The starting design is a 66-residue minibinder that lays two helices against its target, a bacterial four helix bundle protein.

Target sequence: MKFEDLEVWKTSVELSILVYKQTKTLTDYGFKDQITRSALSIPSNIAEGFDRESNKETLYFLSVAKASCAELRTQIIIGEKVPFLNNEFSEYAKNETLKITTMLKALIRSRRSFN

Starting binder: SNDDEAKDELYDQEIATLLVRFFALDEPKQKVIAQGPSATNKAIVRTYEKMQDTVNEMIRAILDKR

A model of the two together, with the target as the first chain:
Amino acid sequence: MKFEDLEVWKTSVELSILVYKQTKTLTDYGFKDQITRSALSIPSNIAEGFDRESNKETLYFLSVAKASCAELRTQIIIGEKVPFLNNEFSEYAKNETLKITTMLKALIRSRRSFN
Amino acid sequence: SNDDEAKDELYDQEIATLLVRFFALDEPKQKVIAQGPSATNKAIVRTYEKMQDTVNEMIRAILDKR
Repeated sequence: MKFEDLEVWKTSVELSILVYKQTKTLTDYGFKDQITRSALSIPSNIAEGFDRESNKETLYFLSVAKASCAELRTQIIIGEKVPFLNNEFSEYAKNETLKITTMLKALIRSRRSFN
Repeated sequence: SNDDEAKDELYDQEIATLLVRFFALDEPKQKVIAQGPSATNKAIVRTYEKMQDTVNEMIRAILDKR
């Protein structure tokens, strides 16, 4: 199974790219490093989970991806209010993190039936 | 709110059902890929890919309604 075919992987890659682009000129390097790491962690852990042979390991990596998405959402909310991020991007990114979380919850649920 | 929670559960369940279908399509697709590339096998793989594309479109449509 190729993880690149999953809608959640595609969505998280697109969001990661935008996070990098939207923070490229940011001079608060601590925030920049943390938010890009959180964004990149989502598709990275999805990919790693589906490279595993054990469903238990797949579920573990999917749960890490979901946690990273919650971390990213928190950082987007903070970034909007400081501000480090413009409002238009922040609203888009909040919506995308919600979609990614919804897909990850559904994916975890669907994989638990593989037991 | 309760309405929001009920909506989220229905979306989660719908998407989970679609993902089960996605994986059910992937298993036979991978078996055909493992047989090697022939004109017949390439046509079969393309059919599975189109079916998986449709499933992904349905997932996207659910998320866009949210």

The binder's first helix sets L19, F22 and F23 against a largely hydrophobic patch that includes the target's L6, F50, A106 and L107. Its second helix brings I59 and L63 to target M103, and salt bridges line the edges. All structures and binding effects here are computed predictions, not measurements. Each trial mutates the working design, meaning the best so far, and is compared with it.

## Trial 1: L19I/D26L

Binder L19 rests on target A106 and L107, while binder D26 touches target M1 near the like-charged D5. Does L19I/D26L favour or disfavour binding?

Prediction: It strongly disfavours binding. The binder has no reliable placement, so there are no new contacts to inspect, and neither mutation can be singled out. The starting design stays.

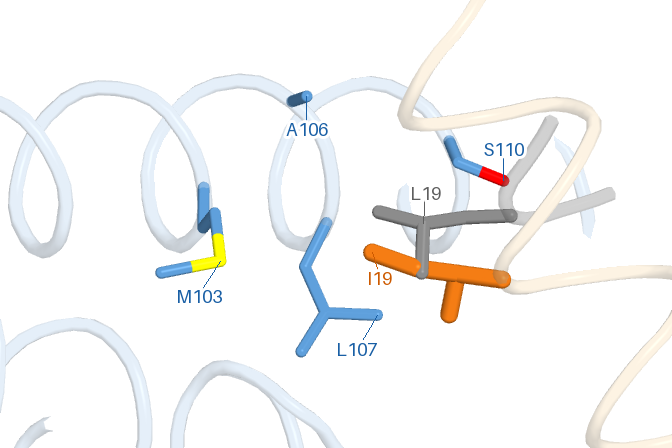
L19I, with the old side chain in gray, the new one in orange, and target M103, A106, L107 and S110 in blue. Here and below, any dashes link polar atoms that lie close in one sampled model; the text goes by what most predictions agree on, which may be fewer bonds.

## Trial 2: L19F

Does binding rise when L19F puts an aromatic ring in place of the leucine touching target A106 and L107?

Prediction: Yes, it rises. F19 keeps those contacts and also reaches target L6 and M103, though binder R66 eases off target T102. The larger side chain probably fills this hydrophobic space more completely. L19F joins the working design.

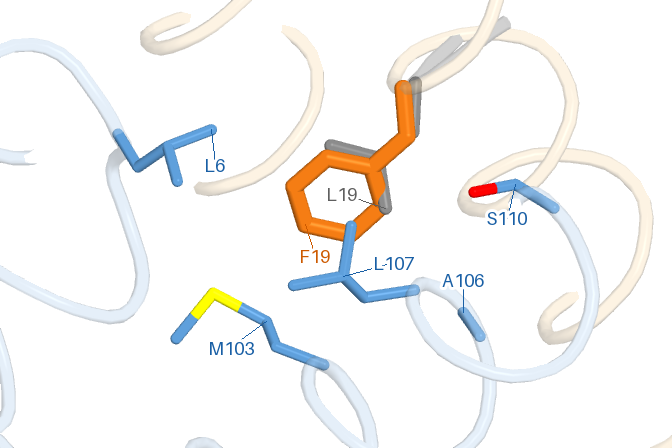
L19F among target L6, M103, A106, L107 and S110.

## Trial 3: A16E/N56E

Binder A16 lies against target A106 and R109. Binder N56 hydrogen-bonds to the backbone of target D5 and touches E7. Does A16E/N56E affect binding?

Prediction: It seems to, and binding weakens sharply. E16 adds target S110, while E56 meets target L6 and moves its backbone bond to E7. Binder F19 loses target L6, and binder F22 loses target D5. The longer, charged side chains may unsettle the central packing, but their separate effects are unknown.

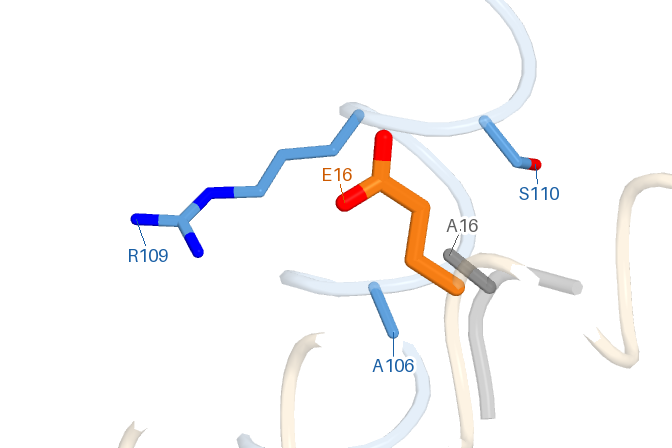
A16E beside target A106, R109 and S110.

## Trial 4: I15L

Binder I15 touches target A106. Does shifting the side chain's branch point with I15L improve affinity?

Prediction: No, affinity is steady. L15 adds target T102, and binder I59 and R60 settle against target E7. These similar hydrophobic residues seem to serve equally well despite the extra contacts. The working design keeps I15.

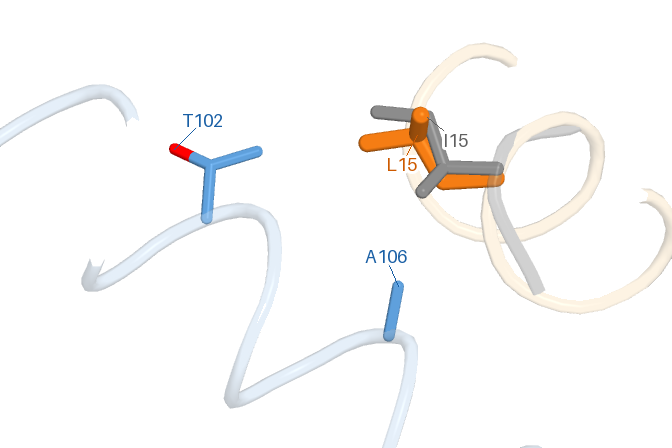
I15L next to target T102 and A106.

## Trial 5: L63Q

On the binder's second helix, L63 nestles against target K99, T102 and M103. How does L63Q stack up against the working design on binding?

Prediction: Behind it. Q63 hydrogen-bonds to the backbone of target K99 but loses M103, while binder R66 regains target T102. The new polar bond apparently cannot replace leucine's hydrophobic contact with methionine.

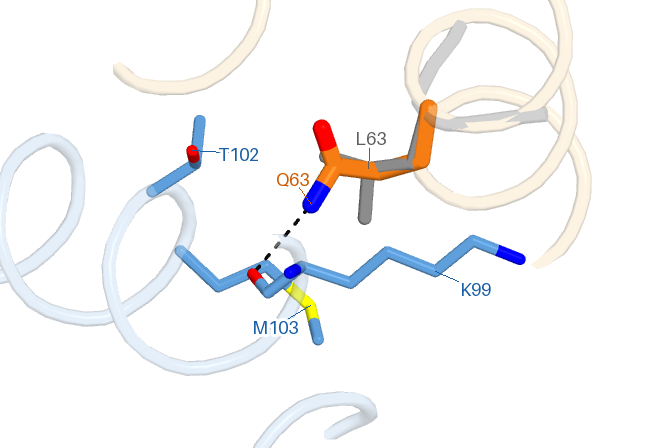
L63Q with target K99, T102 and M103.

## Trial 6: F23I

Binder F23 is surrounded by target M1, L6, F50, L107, R111 and F114. Could F23I cost the binder some of its grip?

Prediction: Yes, the grip loosens. I23 touches only target M1. Isoleucine is hydrophobic too, but probably too short to span the pocket that the ring occupies.

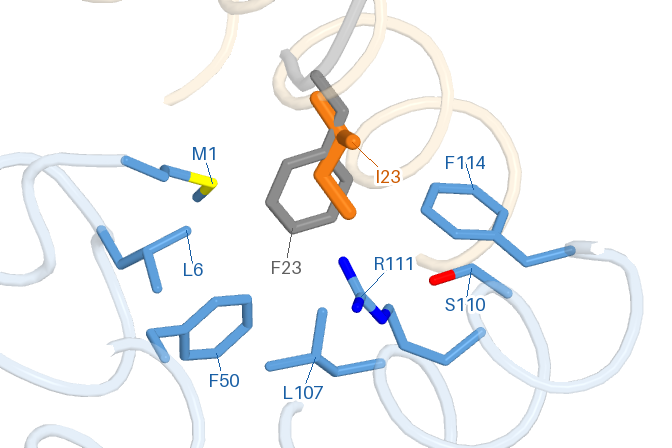
F23I amid target M1, L6, F50, L107, R111 and F114.

## Trial 7: F23Y

F23Y adds a hydroxyl to that same ring, whose target neighbours include L6, F50 and F114. Does it favour or disfavour binding?

Prediction: It disfavours binding. Y23 retains most of the contacts but loses target L6. The hydroxyl may be awkward to accommodate in a mostly nonpolar pocket, nudging the ring aside.

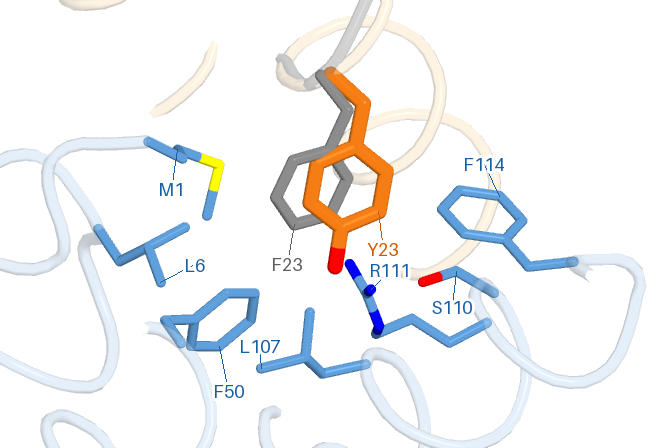
F23Y amid target M1, L6, F50, L107, R111 and F114.

## Trial 8: F19D

Binder F19 spans target L6, M103, A106 and L107. Does binding rise after F19D?

Prediction: No, it falls steeply. No dependable bound arrangement emerges. Aspartate likely both leaves a gap and brings a charge into a hydrophobic patch, where little can make up for the water it must shed.

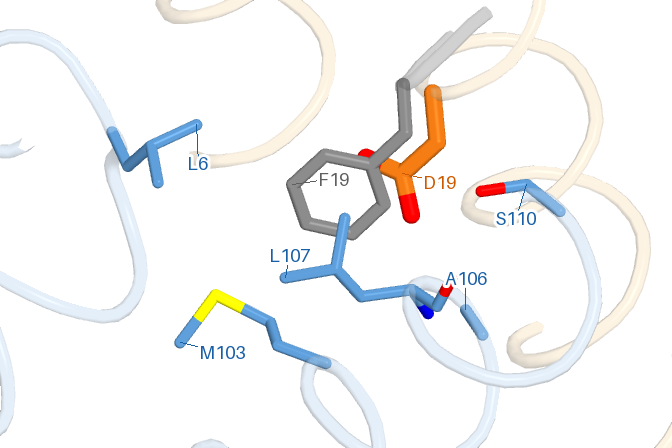
F19D with target L6, M103, A106, L107 and S110.

## Trial 9: A16H

The binder's small A16 sits against target A106 and R109. Does enlarging it with A16H affect binding?

Prediction: It doesn't appear to. H16 trades target A106 for S110, binder F19 and F23 lose target L6, and binder R60 switches its salt bridge from target E7 to E96, near the like-charged K99. The contacts don't explain why all this evens out. A16 stays.

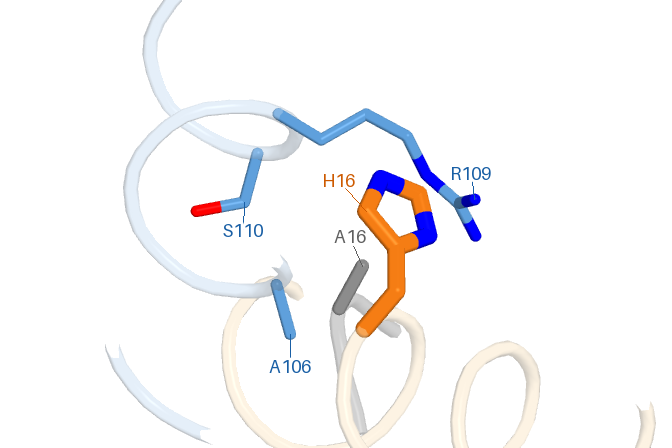
A16H beside target A106, R109 and S110.

## Trial 10: L63Q/R66F

Binder L63 contacts target K99, T102 and M103, while the binder's last residue, R66, only grazes target L98 and T102. Does L63Q/R66F improve affinity?

Prediction: No, affinity drops a long way. The model cannot place the binder with confidence. L63Q is already unfavourable alone, and R66F seems to deepen the loss in its company.

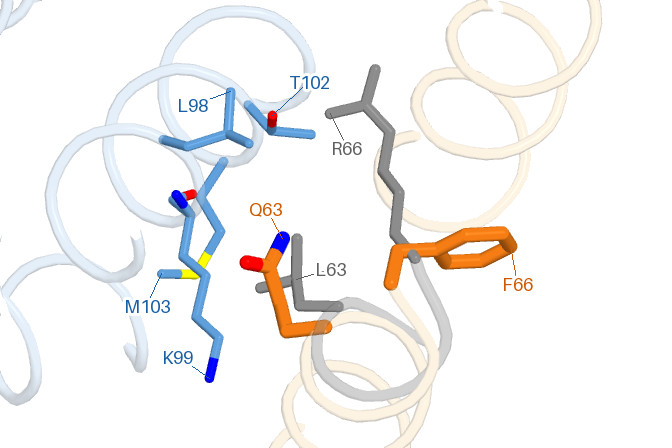
L63Q and R66F with target L98, K99, T102 and M103.

## Trial 11: D12E

Binder D12 forms a salt bridge with target K105. How does D12E, which lengthens the side chain by one carbon, compare with the working design on binding?

Prediction: It comes out ahead. E12 lies along target K105 and forms salt bridges with both K105 and R109, and binder R66 settles onto target L98. The extra reach probably suits these long, positively charged neighbours. D12E is carried forward with L19F.

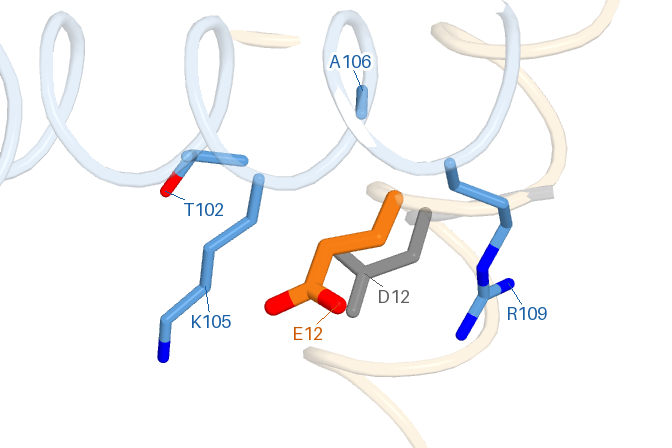
D12E near target T102, K105, A106 and R109.

## Trial 12: F19M/K29H

Binder F19 touches target L6, M103, A106 and L107, and binder K29 makes a salt bridge with target D5. Could F19M/K29H loosen the binder's hold?

Prediction: Yes, it loosens greatly. M19 misses target L6, and H29 finds no lasting partner, although binder F22 and D26 make new interactions with target M1. Losing the ring and losing the salt bridge could both matter, and this trial cannot separate them.

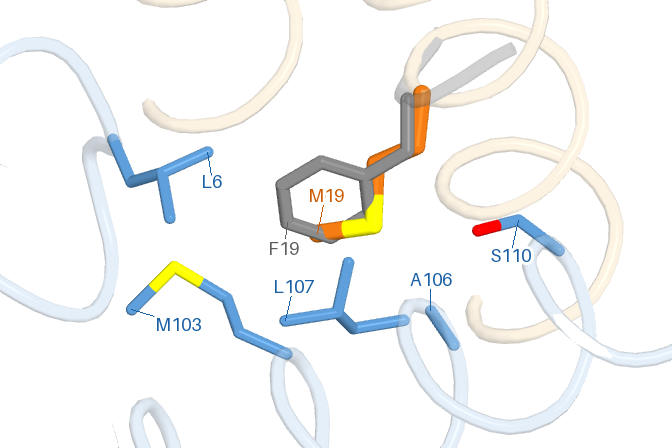
F19M among target L6, M103, A106, L107 and S110.

## Trial 13: F22L

Binder F22 leans on target D5 and L6. Is F22L favourable or unfavourable for binding?

Prediction: It is unfavourable. L22 touches target M1 instead. Binder N56 loses its packing against target E7, while binder D26 gains a hydrogen bond to the backbone of target M1. The broad ring probably covers this stretch of the target better than leucine can.

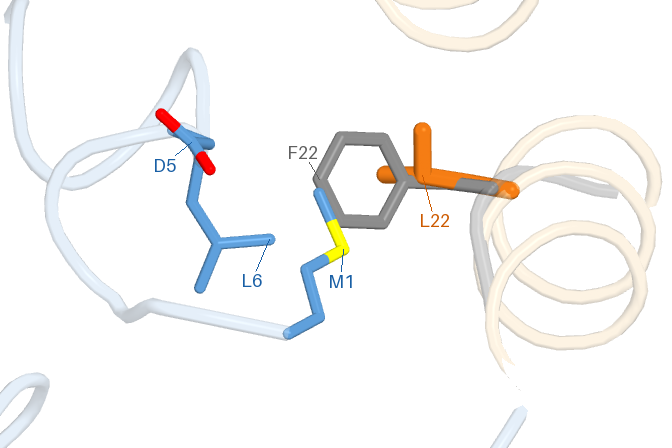
F22L beside target M1, D5 and L6.

## Trial 14: D26F

Binder D26 sits against target M1. Does binding rise when D26F offers that methionine a hydrophobic partner?

Prediction: No, it falls. F26 still touches only M1 on the target, and binder F23 loses target R111 and F114. Added bulk one helical turn away may ease F23 out of its pocket.

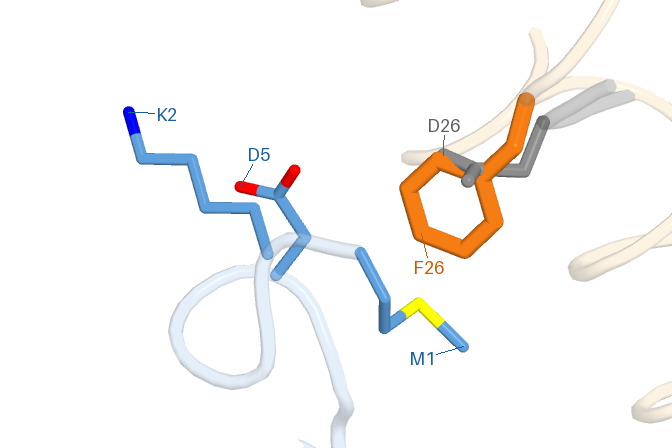
D26F next to target M1, K2 and D5.

## Trial 15: F19I

The ring of binder F19 reaches target L6, M103, A106 and L107. Does F19I change how well the binder binds?

Prediction: It seems to, and binding weakens. I19 keeps only target A106 and L107, much like the original leucine, and binder F23 loses target R111 and F114. This suggests that F19 both fills its own site and helps seat F23.

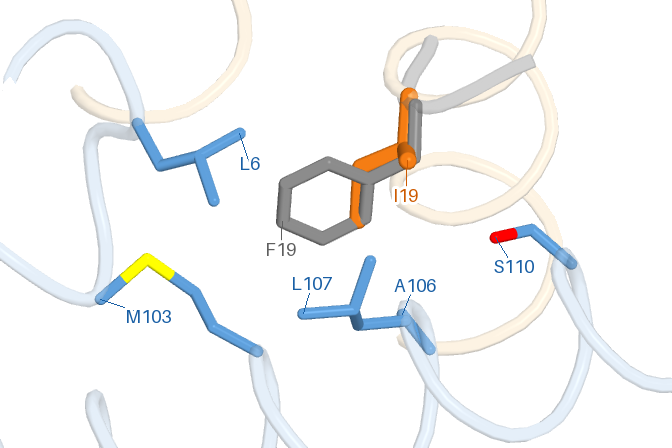
F19I with target L6, M103, A106, L107 and S110.

## Trial 16: E12P/F23S

Binder E12 pairs with target K105 and R109, while binder F23 sits among target L6, F50, L107, R111 and F114. Does E12P/F23S improve affinity?

Prediction: No, affinity drops sharply. The modelled complex is too uncertain to read. Proline removes a charge and can distort a helix, while serine would leave the pocket largely empty. Either or both could be responsible.

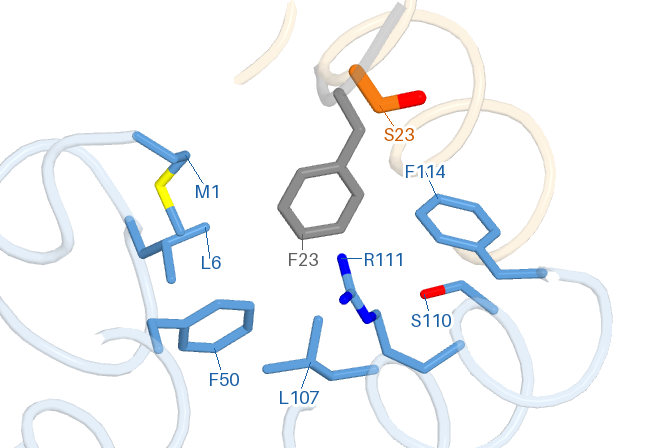
F23S laid onto the earlier design's pose, with target M1, L6, F50, L107, R111 and F114.

## Trial 17: R66T

At the binder's tail, R66 rests on target L98. How does R66T measure up to the working design on binding?

Prediction: Roughly level. T66 makes no consistent contact, and binder E12 loses its salt bridge with target K105. The terminal arginine seems to contribute little, but R66T is not carried forward.

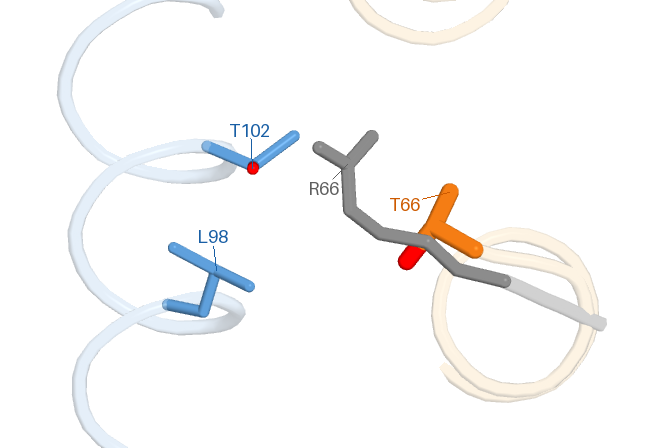
R66T near target L98 and T102.

## Trial 18: V20D/R66I

Binder V20 touches target S110, and binder R66 touches target L98. Could V20D/R66I cost the binder some grip?

Prediction: No, the grip tightens. D20 hydrogen-bonds to target S110, and I66 lies against target L98 and T102. Binder E12 gains target A106 but loses its salt bridge with K105. A polar partner for serine and a hydrophobic one for leucine both make chemical sense, though neither is tested alone. Both mutations are kept.

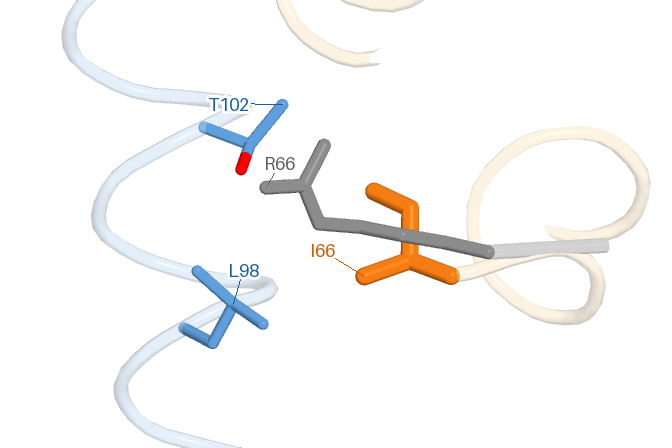
R66I beside target L98 and T102.

## What this target wants

The best design overall is L19F/D12E/V20D/R66I, which is predicted to bind far better than the start.

Final binder: SNDDEAKDELYEQEIATLFDRFFALDEPKQKVIAQGPSATNKAIVRTYEKMQDTVNEMIRAILDKI

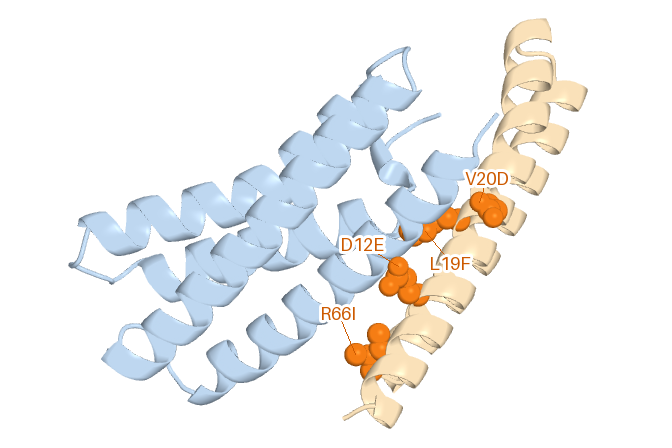
The whole final complex, with the target in pale blue, the binder in pale orange and the side chains that differ from the start as orange spheres.

Above all, the predictions favour phenylalanine at binder positions 19, 22 and 23. Together these rings gather around target L6, with F19 extending to target M103, A106 and L107, and F23 to target F50 and F114. Shape seems to matter as well as hydrophobicity, since the aliphatic replacements tried here fall behind, as does tyrosine at 23. On the second helix, leucine is preferred to glutamine at 63, beside target M103.

Around that core, the predictions favour glutamate over aspartate at binder position 12, near target K105 and R109, although its salt bridges do not persist in the final model. Aspartate at 20 and isoleucine at 66 are supported only as a pair. Binder K29, R60 and D64 keep salt bridges with target D5, E7 and K99 respectively, but no trial isolates their value. Binder position 15 tolerates leucine, and 16 tolerates histidine.

The predictions argue against a charge at binder position 19, smaller side chains in the aromatic core and a bulky ring at 26. They also disfavour the paired glutamates at 16 and 56, which make new contacts of their own while the central rings lose some of theirs.